Mutating an antibody against a CLIP-associating protein 1-like target

The starting design is an antibody Fv whose heavy and light chains sit against a mostly helical surface of a CLIP-associating protein 1-like protein from birds (Neognathae). All structures and effects described here are computed, and none is measured. Residues are numbered sequentially along each chain.

Target sequence: MEPAGMDYFCDQVQQKDVGRRMQVGQELLEYLSDPARSSDLEQDQQRLDKVIDELTGWVNSSNFKVALLGLDVLGAFVDRLSGRFKPYIGTVLLPLIDRMGDAKDQVREQAQNLILKLMDEAAPPM

Starting design: VH: EVQLVESGGGLVQPGGSLRLSCVASGLTFSGYAVSWVRQAPGKGLEWVSAISNDGSNTYYSDSVKGRFTISRDSSMNTLYLQMDSLRVEDTAVYFCARELLEPEGSGGYFDFDLGYWGQGTLVTVSS VL: QSVVTQPPSVSAAPGQKVTISCSGGSFFGAFILISWYQQLPGTAPKLLIYDNDERPSGIPDRFSGSKSGTSATLDITGLQTGDEADYYCGTRDPSKKSGVFGGGTKLTVL

Predicted structure:
């Protein structure tokens, strides 16, 4: 969806269907990878807050594929926002710590990688 | 007994057309994504096309996009590949393959875990 | 032309272990899951491993898979002459909404 922006993503991340989450997450990865396309990212702070909150729900999913994609999309937000991600660290940290105990090696490894990425963004005391 | 049986292969001239069929018995295509995979003589596997579990989405490799059309008929447990504007480089054995697991949720999801395969049908494109 | 890279060949003696690698570079993100296929001479491919490390019913545990970072591996232990085949990794490329196979690895058991 080439003209998709934060209006679309804020609406779509609320979908609970696994197939829809998988599609939306991939669209978000493409959107976040291109600063020119994602220029509307911070135009509505409430939408950005909502999207990041909903992605913690993906990370908490019992479906490990949804959890992995949620972790990757959050990692892409960290890359795109850099220091501007700091207000969200408190929101995402507990879900990430919970995923460090996941039964799936891939989930544990990705959660660890994201925590390390947050530390590189100079995440001071939580 | 699980079988996927491809048919419709043969010899065709460049620019010609063929329609491949794949009929499943002992398992259903309904609810599963299904793919065509080809293998040129002496070469590796090349994914060609897939159709989602509910038929709502179709996917094509860049090498066949615009020339090939995948479709399915749930009532006949059958997968099709319409191949138009055939080229010499399309010469290959064409396999039908169904994903191992039924995807969770609605269509548009494609896992690429090809659990069941047919024996293949040979397509030769030659002058 | 595959962006998914495998060594062209590997070999080992009967009873030994072999490792086959599969590398997808940057698009092998954590949510990308790898499947492995065996193709015996003159036959259709057969699924050995899905979701990086899961075995379908009927696949012996001497076949195992793993993925870490941008690389995946298939390990085969207790090699038998019947394991002599071509091995492919496969996955989806979400940016192209397509499937992709690695170039394949010929295993010789000598």
């Amino acid at each position: 969806m080439e003209p998709a922006g934060m209006d679309y993503f804020c609406d779509q991340v609320q979908q609970k269907d696994v197939g829809r989450r998988m599609q939306v997450g991939q669209e978000l990865l493409e959107y976040l990878s291109d600063p020119a396309r994602s220029s509307d990212l911070e135009q509505d702070q409430q939408r950005l807050d909502k999207v990041i909150d909903e992605l913690t729900g993906w990370v908490n999913s019992s479906n490990f594929k949804v959890a992995l994609l949620g972790l990757d999309v959050l990692g892409a937000f960290v890359d795109r926002l850099s220091g501007r991600f700091k207000p969200y660290i408190g929101t995402v940290l507990l879900p990430l710590i919970d995923r460090m105990g996941d039964a799936k090696d891939q989930v544990r490894e990705q959660a660890q990688n994201l925590i390390l990425k947050l530390m590189d963004e100079a995440a001071p005391p939580m | 007994e699980v079988q996927l049986v491809e048919s419709g292969g043969g010899l065709v001239q460049p620019g010609g057309s063929l329609r491949l069929s794949c009929v499943a018995s002992g398992l259903t295509f309904s609810g599963y994504a299904v793919s065509w995979v080809r293998q040129a003589p002496g070469k590796g596997l090349e994914w060609v096309s897939a159709i989602s579990n509910d038929g709502s989405n179709t996917y094509y490799s860049d090498s066949v996009k615009g020339r090939f059309t995948i479709s399915r008929d749930s009532s006949m447990n059958t997968l099709y590949l319409q191949m138009d504007s055939l080229r010499v480089e399309d010469t290959a054995v064409y396999f039908c393959a169904r994903e191992l697991l039924e995807p969770e949720g609605s269509g548009g999801y494609f896992d690429f875990d090809l659990g069941y395969w047919g024996q293949g049908t040979l397509v030769t494109v030659s002058s | 032309q595959s962006v998914v890279t495998q060594p062209p060949s590997v070999s080992a003696a009967p009873g030994q272990k072999v490792t086959i690698s599969c590398s997808g570079g940057s698009f092998f993100g954590a949510f990308i899951l790898i499947s492995w296929y065996q193709q015996l001479p003159g036959t259709a491919p057969k699924l050995l491993i899905y979701d990086n490390d899961e075995r379908p019913s009927g696949i012996p545990d001497r076949f195992s898979g793993s993925k870490s970072g941008t690389s995946a591996t298939l390990d085969i232990t207790g090699l038998q002459t019947g394991d002599e085949a071509d091995y492919y990794c496969g996955t989806r490329d979400p940016s192209k909404k397509s499937g992709v196979f690695g170039g394949g690895t010929k295993l010789t058991v000598l």

The heavy chain binds through CDR-H3, where Glu104 touches target Val18 and hydrogen bonds to Asn63, Ser106 hydrogen bonds to Asp17, Tyr109 rests on Met22, and Asp111 forms a salt bridge with Lys65. In CDR-L1, light Phe31 lies against target Gln26, Leu29, Leu68 and Leu69, while light Leu33 covers Phe64 and Lys65. In CDR-L2, light Asp51 pairs with target Lys65, and light Asp53 and Glu54 with Lys104. Each mutant is built on the running best, initially this design, and compared with it.

The first mutant combines heavy Glu104Leu with light Ala30Asp, and the predicted outcome is a large loss. The model cannot place it reliably, so only the old contacts offer clues. Leucine cannot keep the glutamate's hydrogen bond to target Asn63. The backbone of light Ala30 bonds to target Asp72, so an aspartate here would bring like charges together. Either change could be responsible.

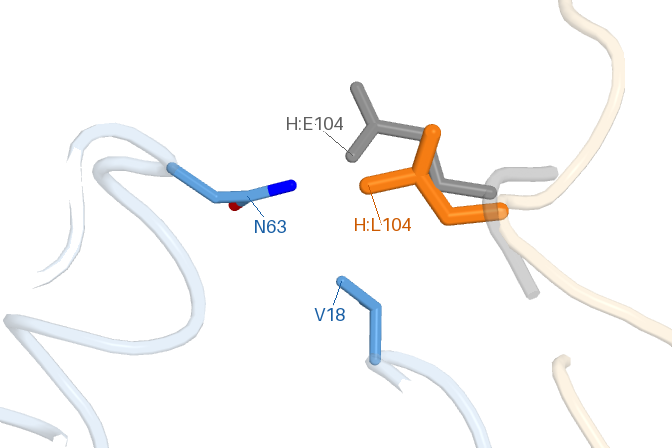
Heavy Glu104Leu laid onto the earlier pose near target Val18 and Asn63, with the old side chain gray, the new one orange and target residues blue. These views use one predicted model apiece and draw its polar contacts as dashes; the text goes by what most predictions agree on, which may be fewer bonds.

With heavy Tyr109Met and light Ala30Ser, the interface is predicted to bind much worse, and the pose is again uncertain. Methionine replaces the broad ring that lay on target Met22 with a flexible chain, and serine adds a hydroxyl where alanine fitted against target Gln110. Their effects cannot be separated.

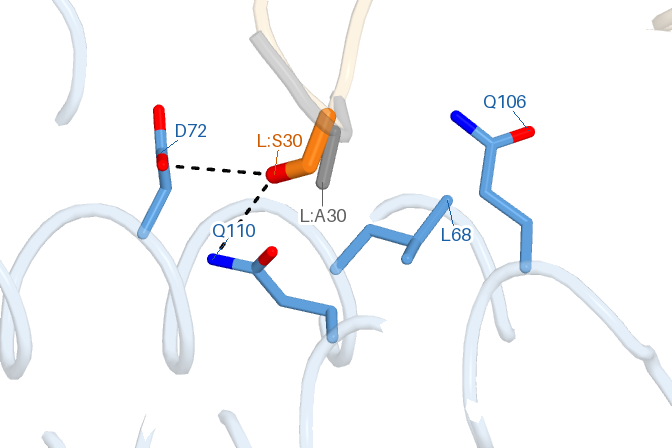
Light Ala30Ser with target Leu68, Asp72, Gln106 and Gln110.

Once heavy Gly105Asp and heavy Tyr109Phe are in the sequence, predicted affinity is far lower, with no dependable pose. Gly105 only grazed target Asp17, but an aspartate there may be repelled by it. Phenylalanine keeps the ring that met target Met22 and gives up just the hydroxyl, though even that cannot be assumed harmless.

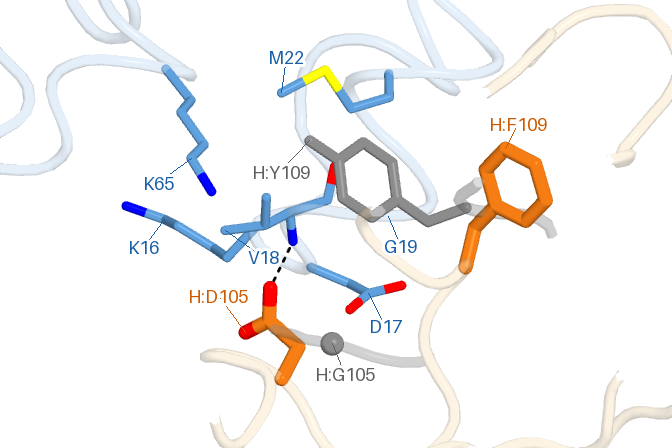
Heavy Gly105Asp and Tyr109Phe with target Lys16, Asp17, Val18, Gly19, Met22 and Lys65.

Carrying heavy Gly108Asp and heavy Asp111Leu, the binder is expected to fall far below the running best. The model settles on no clear arrangement. Gly108 had little contact beyond a brush with target Gln23, whereas Asp111 neutralized target Lys65. Leucine cannot do that, which makes it a plausible but unproven cause.

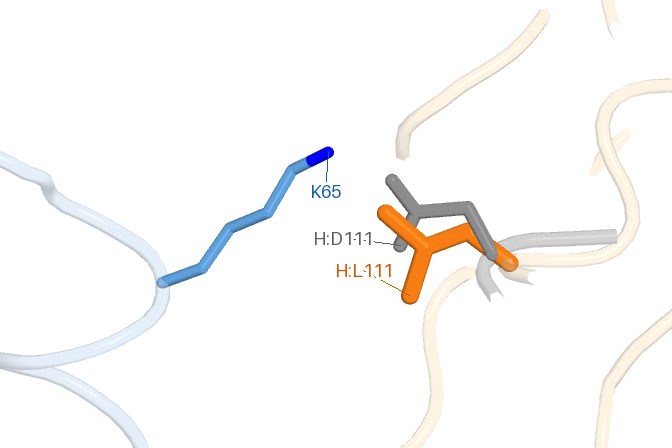
Heavy Asp111Leu laid onto the earlier pose beside target Lys65.

For heavy Gly108Tyr with light Phe31Tyr, the predicted outcome is a gain. Heavy Tyr108 lies against target Arg20 and Gln23, covering surface that glycine could hardly reach. Light Tyr31 keeps the contacts with target Leu29, Leu68 and Leu69 and the backbone bond to Asp72, while trading side-chain contact with Gln26 for Asp72. Tyrosine plausibly suits such mixed polar and greasy surfaces, though neither mutation can claim the credit alone. Both are carried into the new running best.

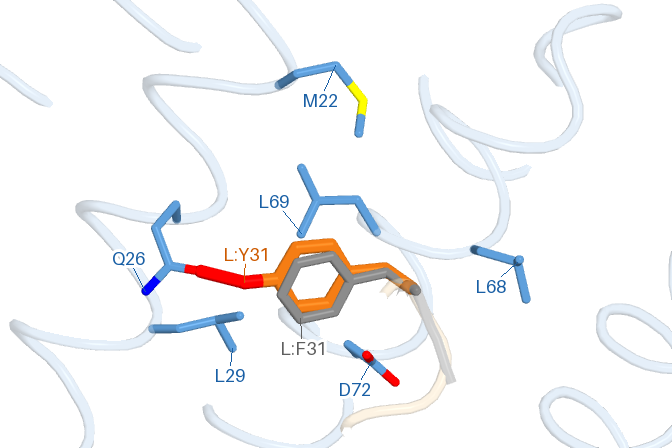
Light Phe31Tyr with target Met22, Gln26, Leu29, Leu68, Leu69 and Asp72.

The mutant with heavy Val34Thr and heavy Gly105Asp is predicted to bind worse. Position 34, in CDR-H1, has no consistent target contact before or after. Asp105 touches target Val18 and hydrogen bonds to the backbone of Val18 and Gly19, but it sits close to the like charge of Asp17, and heavy Glu104 loses its contact with Val18. These costs may outweigh the new bonds, although an indirect effect of Thr34 remains possible.

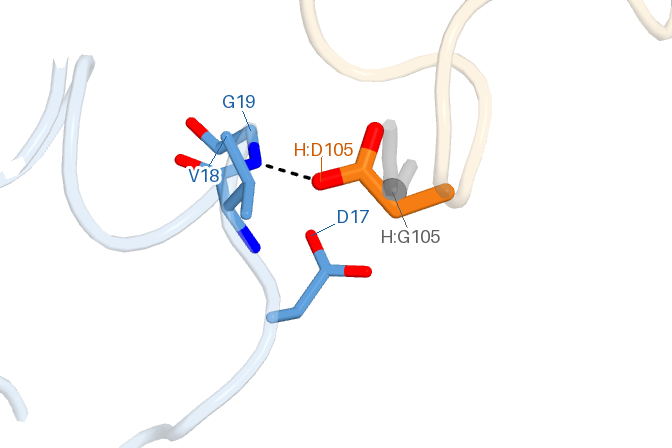
Heavy Gly105Asp with target Asp17, Val18 and Gly19.

With light Asp51Tyr alone, expected affinity is much lower. Aspartate lay against target Phe64 while forming a salt bridge with Lys65. An aromatic ring might seem a good partner for Phe64, but the mutant has no trustworthy pose, suggesting that this position needs the charge, the small size or both.

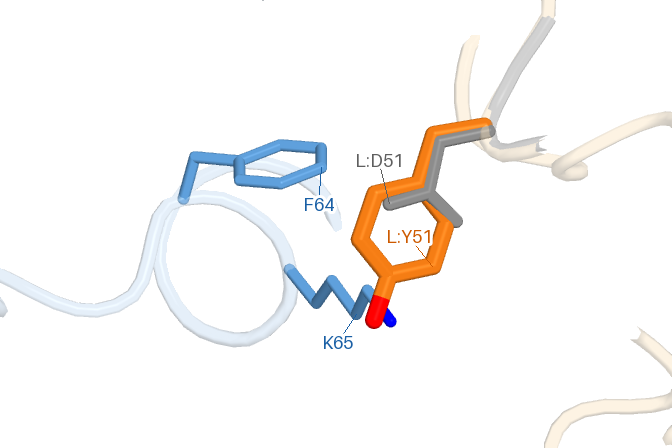
Light Asp51Tyr laid onto the earlier pose near target Phe64 and Lys65.

When heavy Asp111Thr is included, the binder is predicted to trail the running best badly, and its placement becomes uncertain. Threonine is small and polar, but cannot replace the salt bridge to target Lys65. This single mutation, consistent with the earlier leucine mutant, suggests that the negative charge matters.

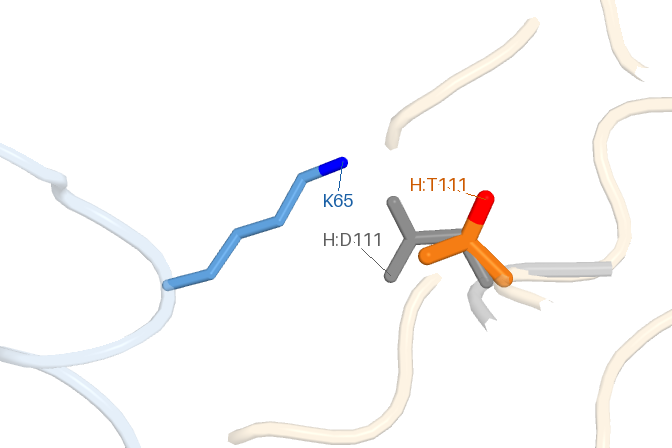
Heavy Asp111Thr with target Lys65.

The computed outcome for light Gly29Leu is a large gain. Glycine in this CDR-L1 position only skimmed target Asp72. The new leucine nestles against the target's own Leu29, and light Tyr31 regains contact with target Gln26. The likely benefit is extra buried hydrophobic surface beside an existing anchor. This mutant becomes the running best.

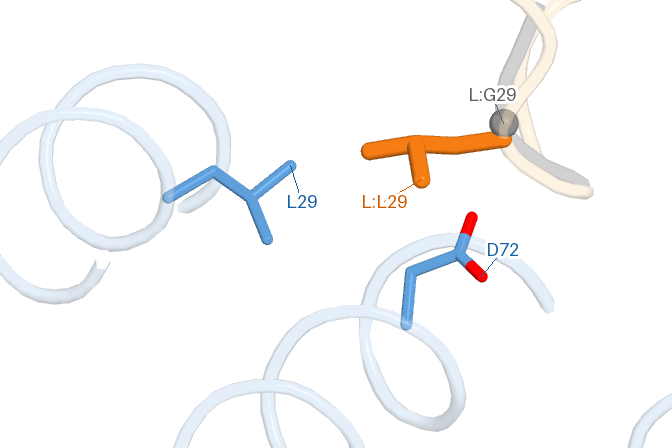
Light Gly29Leu with target Leu29 and Asp72.

With light Asn52Thr and light Arg92Tyr, the interface is modelled to bind better. Thr52 rests on target Gln106, which asparagine scarcely reached, and neighboring light Asp51 gains a backbone hydrogen bond to target Lys104. In CDR-L3, Tyr92 gives up arginine's hydrogen bond to target Gln26 and makes only glancing contact. The contacts point toward a closer CDR-L2 fit, but the mutations are not tested apart. Both join the running best.

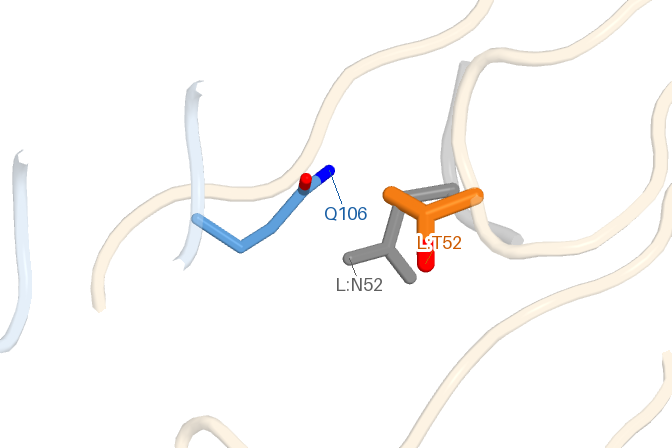
Light Asn52Thr with target Gln106.

Once light Asp51Trp is in place, predicted affinity drops steeply. The binder shifts on the target, and tryptophan only brushes Lys65. Gone are the aspartate's salt bridge to that lysine, its contact with target Phe64 and its backbone bond to target Lys104. As with tyrosine, a bulky neutral ring appears to be a poor substitute for a compact acid.

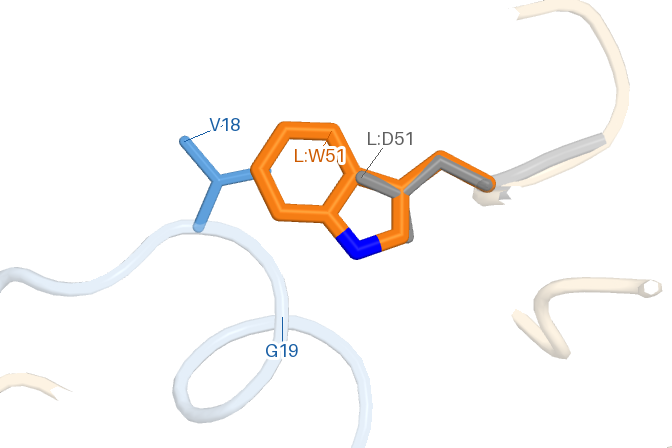
Light Asp51Trp, with the old binder laid onto the new pose and target Val18 and Gly19 drawn.

Bearing light Tyr31Val and light Asp53Asn, the binder is expected to underperform the running best. Valine still reaches target Leu68 and Leu69 and keeps the backbone bond to Asp72, but no longer lies against Gln26, Leu29 or Asp72. Asn53 removes a like-charge approach to target Asp105, yet forfeits the salt bridge to Lys104 and the hydrogen bond to Gln106.

Nearby, the backbone bond of light Asp51 moves from target Lys104 to Gln106, light Thr52 leaves Gln106, and light framework Ser68 loses a hydrogen bond to target Glu109. Both the smaller anchor and the rearranged CDR-L2 contacts could contribute.

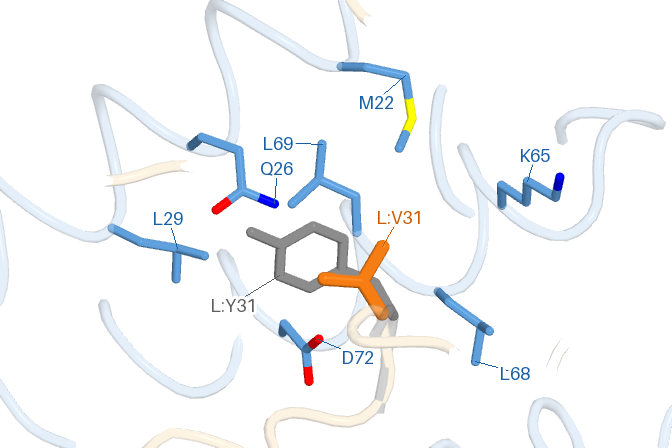
Light Tyr31Val with target Met22, Gln26, Leu29, Lys65, Leu68, Leu69 and Asp72.

For light Glu54Trp with light Pro94Arg, the predicted result is a large loss. Trp54 lies against target Phe64 and Lys104 but sacrifices the salt bridge to that lysine. Arg94, in CDR-L3, keeps proline's contact with target Gln26 and extends to Met22, while light Tyr31 switches from resting on Gln26 to hydrogen bonding with it. The added surface may not repay the lost charge pair or the lost rigidity of proline.

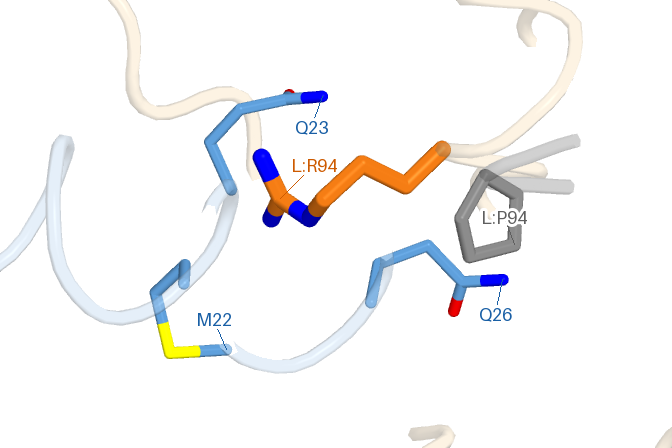
Light Pro94Arg with target Met22, Gln23 and Gln26.

The light Pro94Leu mutant is predicted to bind much worse. Leucine keeps the contact with target Gln26 and adds one with target Leu29, so the contacts do not explain the result. Proline restricts the backbone, and it may help hold CDR-L3 in a useful shape.

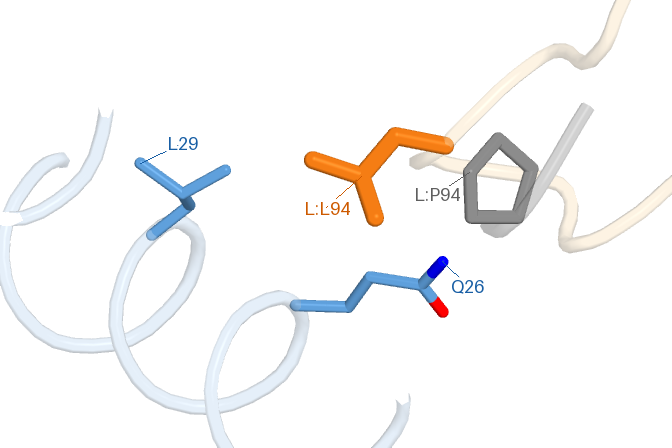
Light Pro94Leu with target Gln26 and Leu29.

With heavy Ser106Leu and light Pro94Ile in the sequence, computed affinity is lower. Serine bonded to target Asp17 through both side chain and backbone, whereas leucine merely grazes Asp17 and Gly19. Ile94 still meets target Gln26, and light Ala30 gains a backbone bond to target Gln106. The lost serine bonds and the missing proline are both reasonable suspects.

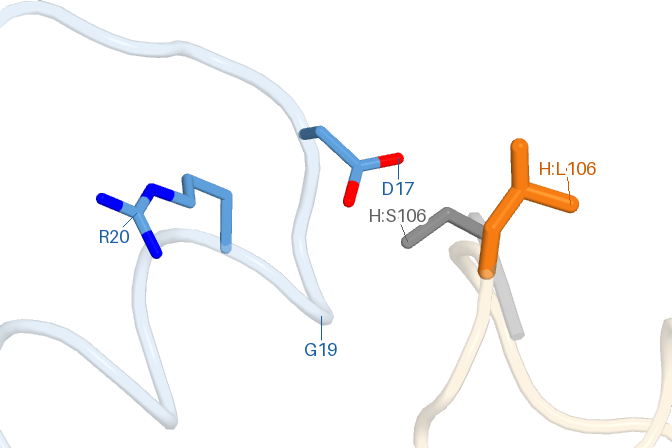
Heavy Ser106Leu with target Asp17, Gly19 and Arg20.

With heavy Gly105Ala, the binder is expected to track the running best closely. Alanine lightly touches target Gly19 as well as Asp17, while heavy Ser106 loses its backbone bond to Asp17. A methyl group seems tolerated without offering a benefit, and the running best keeps glycine.

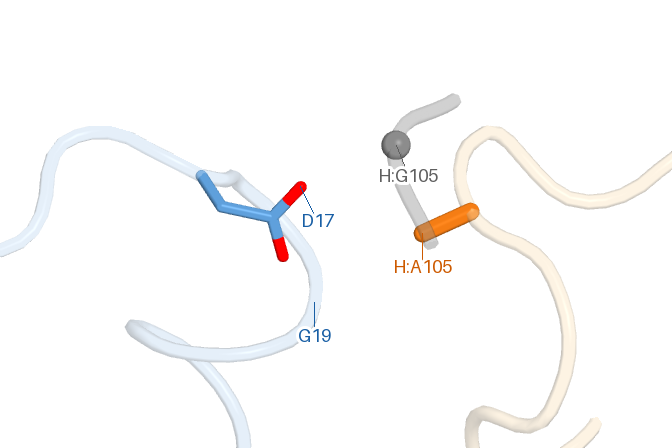
Heavy Gly105Ala with target Asp17 and Gly19.

The best design overall carries heavy Gly108Tyr and light Gly29Leu, Phe31Tyr, Asn52Thr and Arg92Tyr. It is predicted to bind far better than the start, and its interface is modelled with confidence. Heavy Tyr108 now rests on target Gly19, so its exact partners vary between models.

Final design: VH: EVQLVESGGGLVQPGGSLRLSCVASGLTFSGYAVSWVRQAPGKGLEWVSAISNDGSNTYYSDSVKGRFTISRDSSMNTLYLQMDSLRVEDTAVYFCARELLEPEGSGYYFDFDLGYWGQGTLVTVSS VL: QSVVTQPPSVSAAPGQKVTISCSGGSFFLAYILISWYQQLPGTAPKLLIYDTDERPSGIPDRFSGSKSGTSATLDITGLQTGDEADYYCGTYDPSKKSGVFGGGTKLTVL

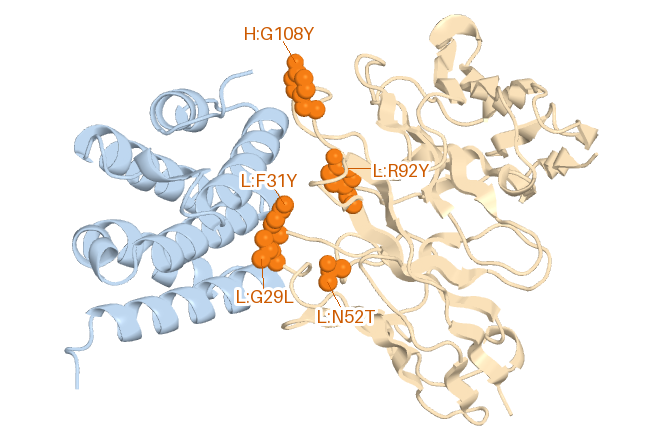
The whole final complex, with the target pale blue, the binder pale orange and side chains that differ from the start as orange spheres.

Against this target, the predictions favor a hydrophobic anchor flanked by acids. The patch formed by target Leu29, Leu68 and Leu69 suits an aromatic at light 31 and a leucine at light 29, the clearest single improvement. Target Lys65 calls for aspartates at heavy 111 and light 51. The acids at light 53 and 54 that face target Lys104 also look worth keeping, although each is changed only alongside another mutation.

With the same caution about paired changes, the predictions favor tyrosines at heavy 108 and 109 along the helix bearing target Gly19 and Met22, threonine at light 52 against Gln106, and tyrosine at light 92. They also support keeping heavy Glu104 and Ser106 for their hydrogen bonds, alanine at light 30, and a small neutral residue at heavy 105. They argue against placing acids beside target Asp17 or Asp72, trading salt bridges for bulk, and replacing light Pro94, even when the substitute touches more of the target.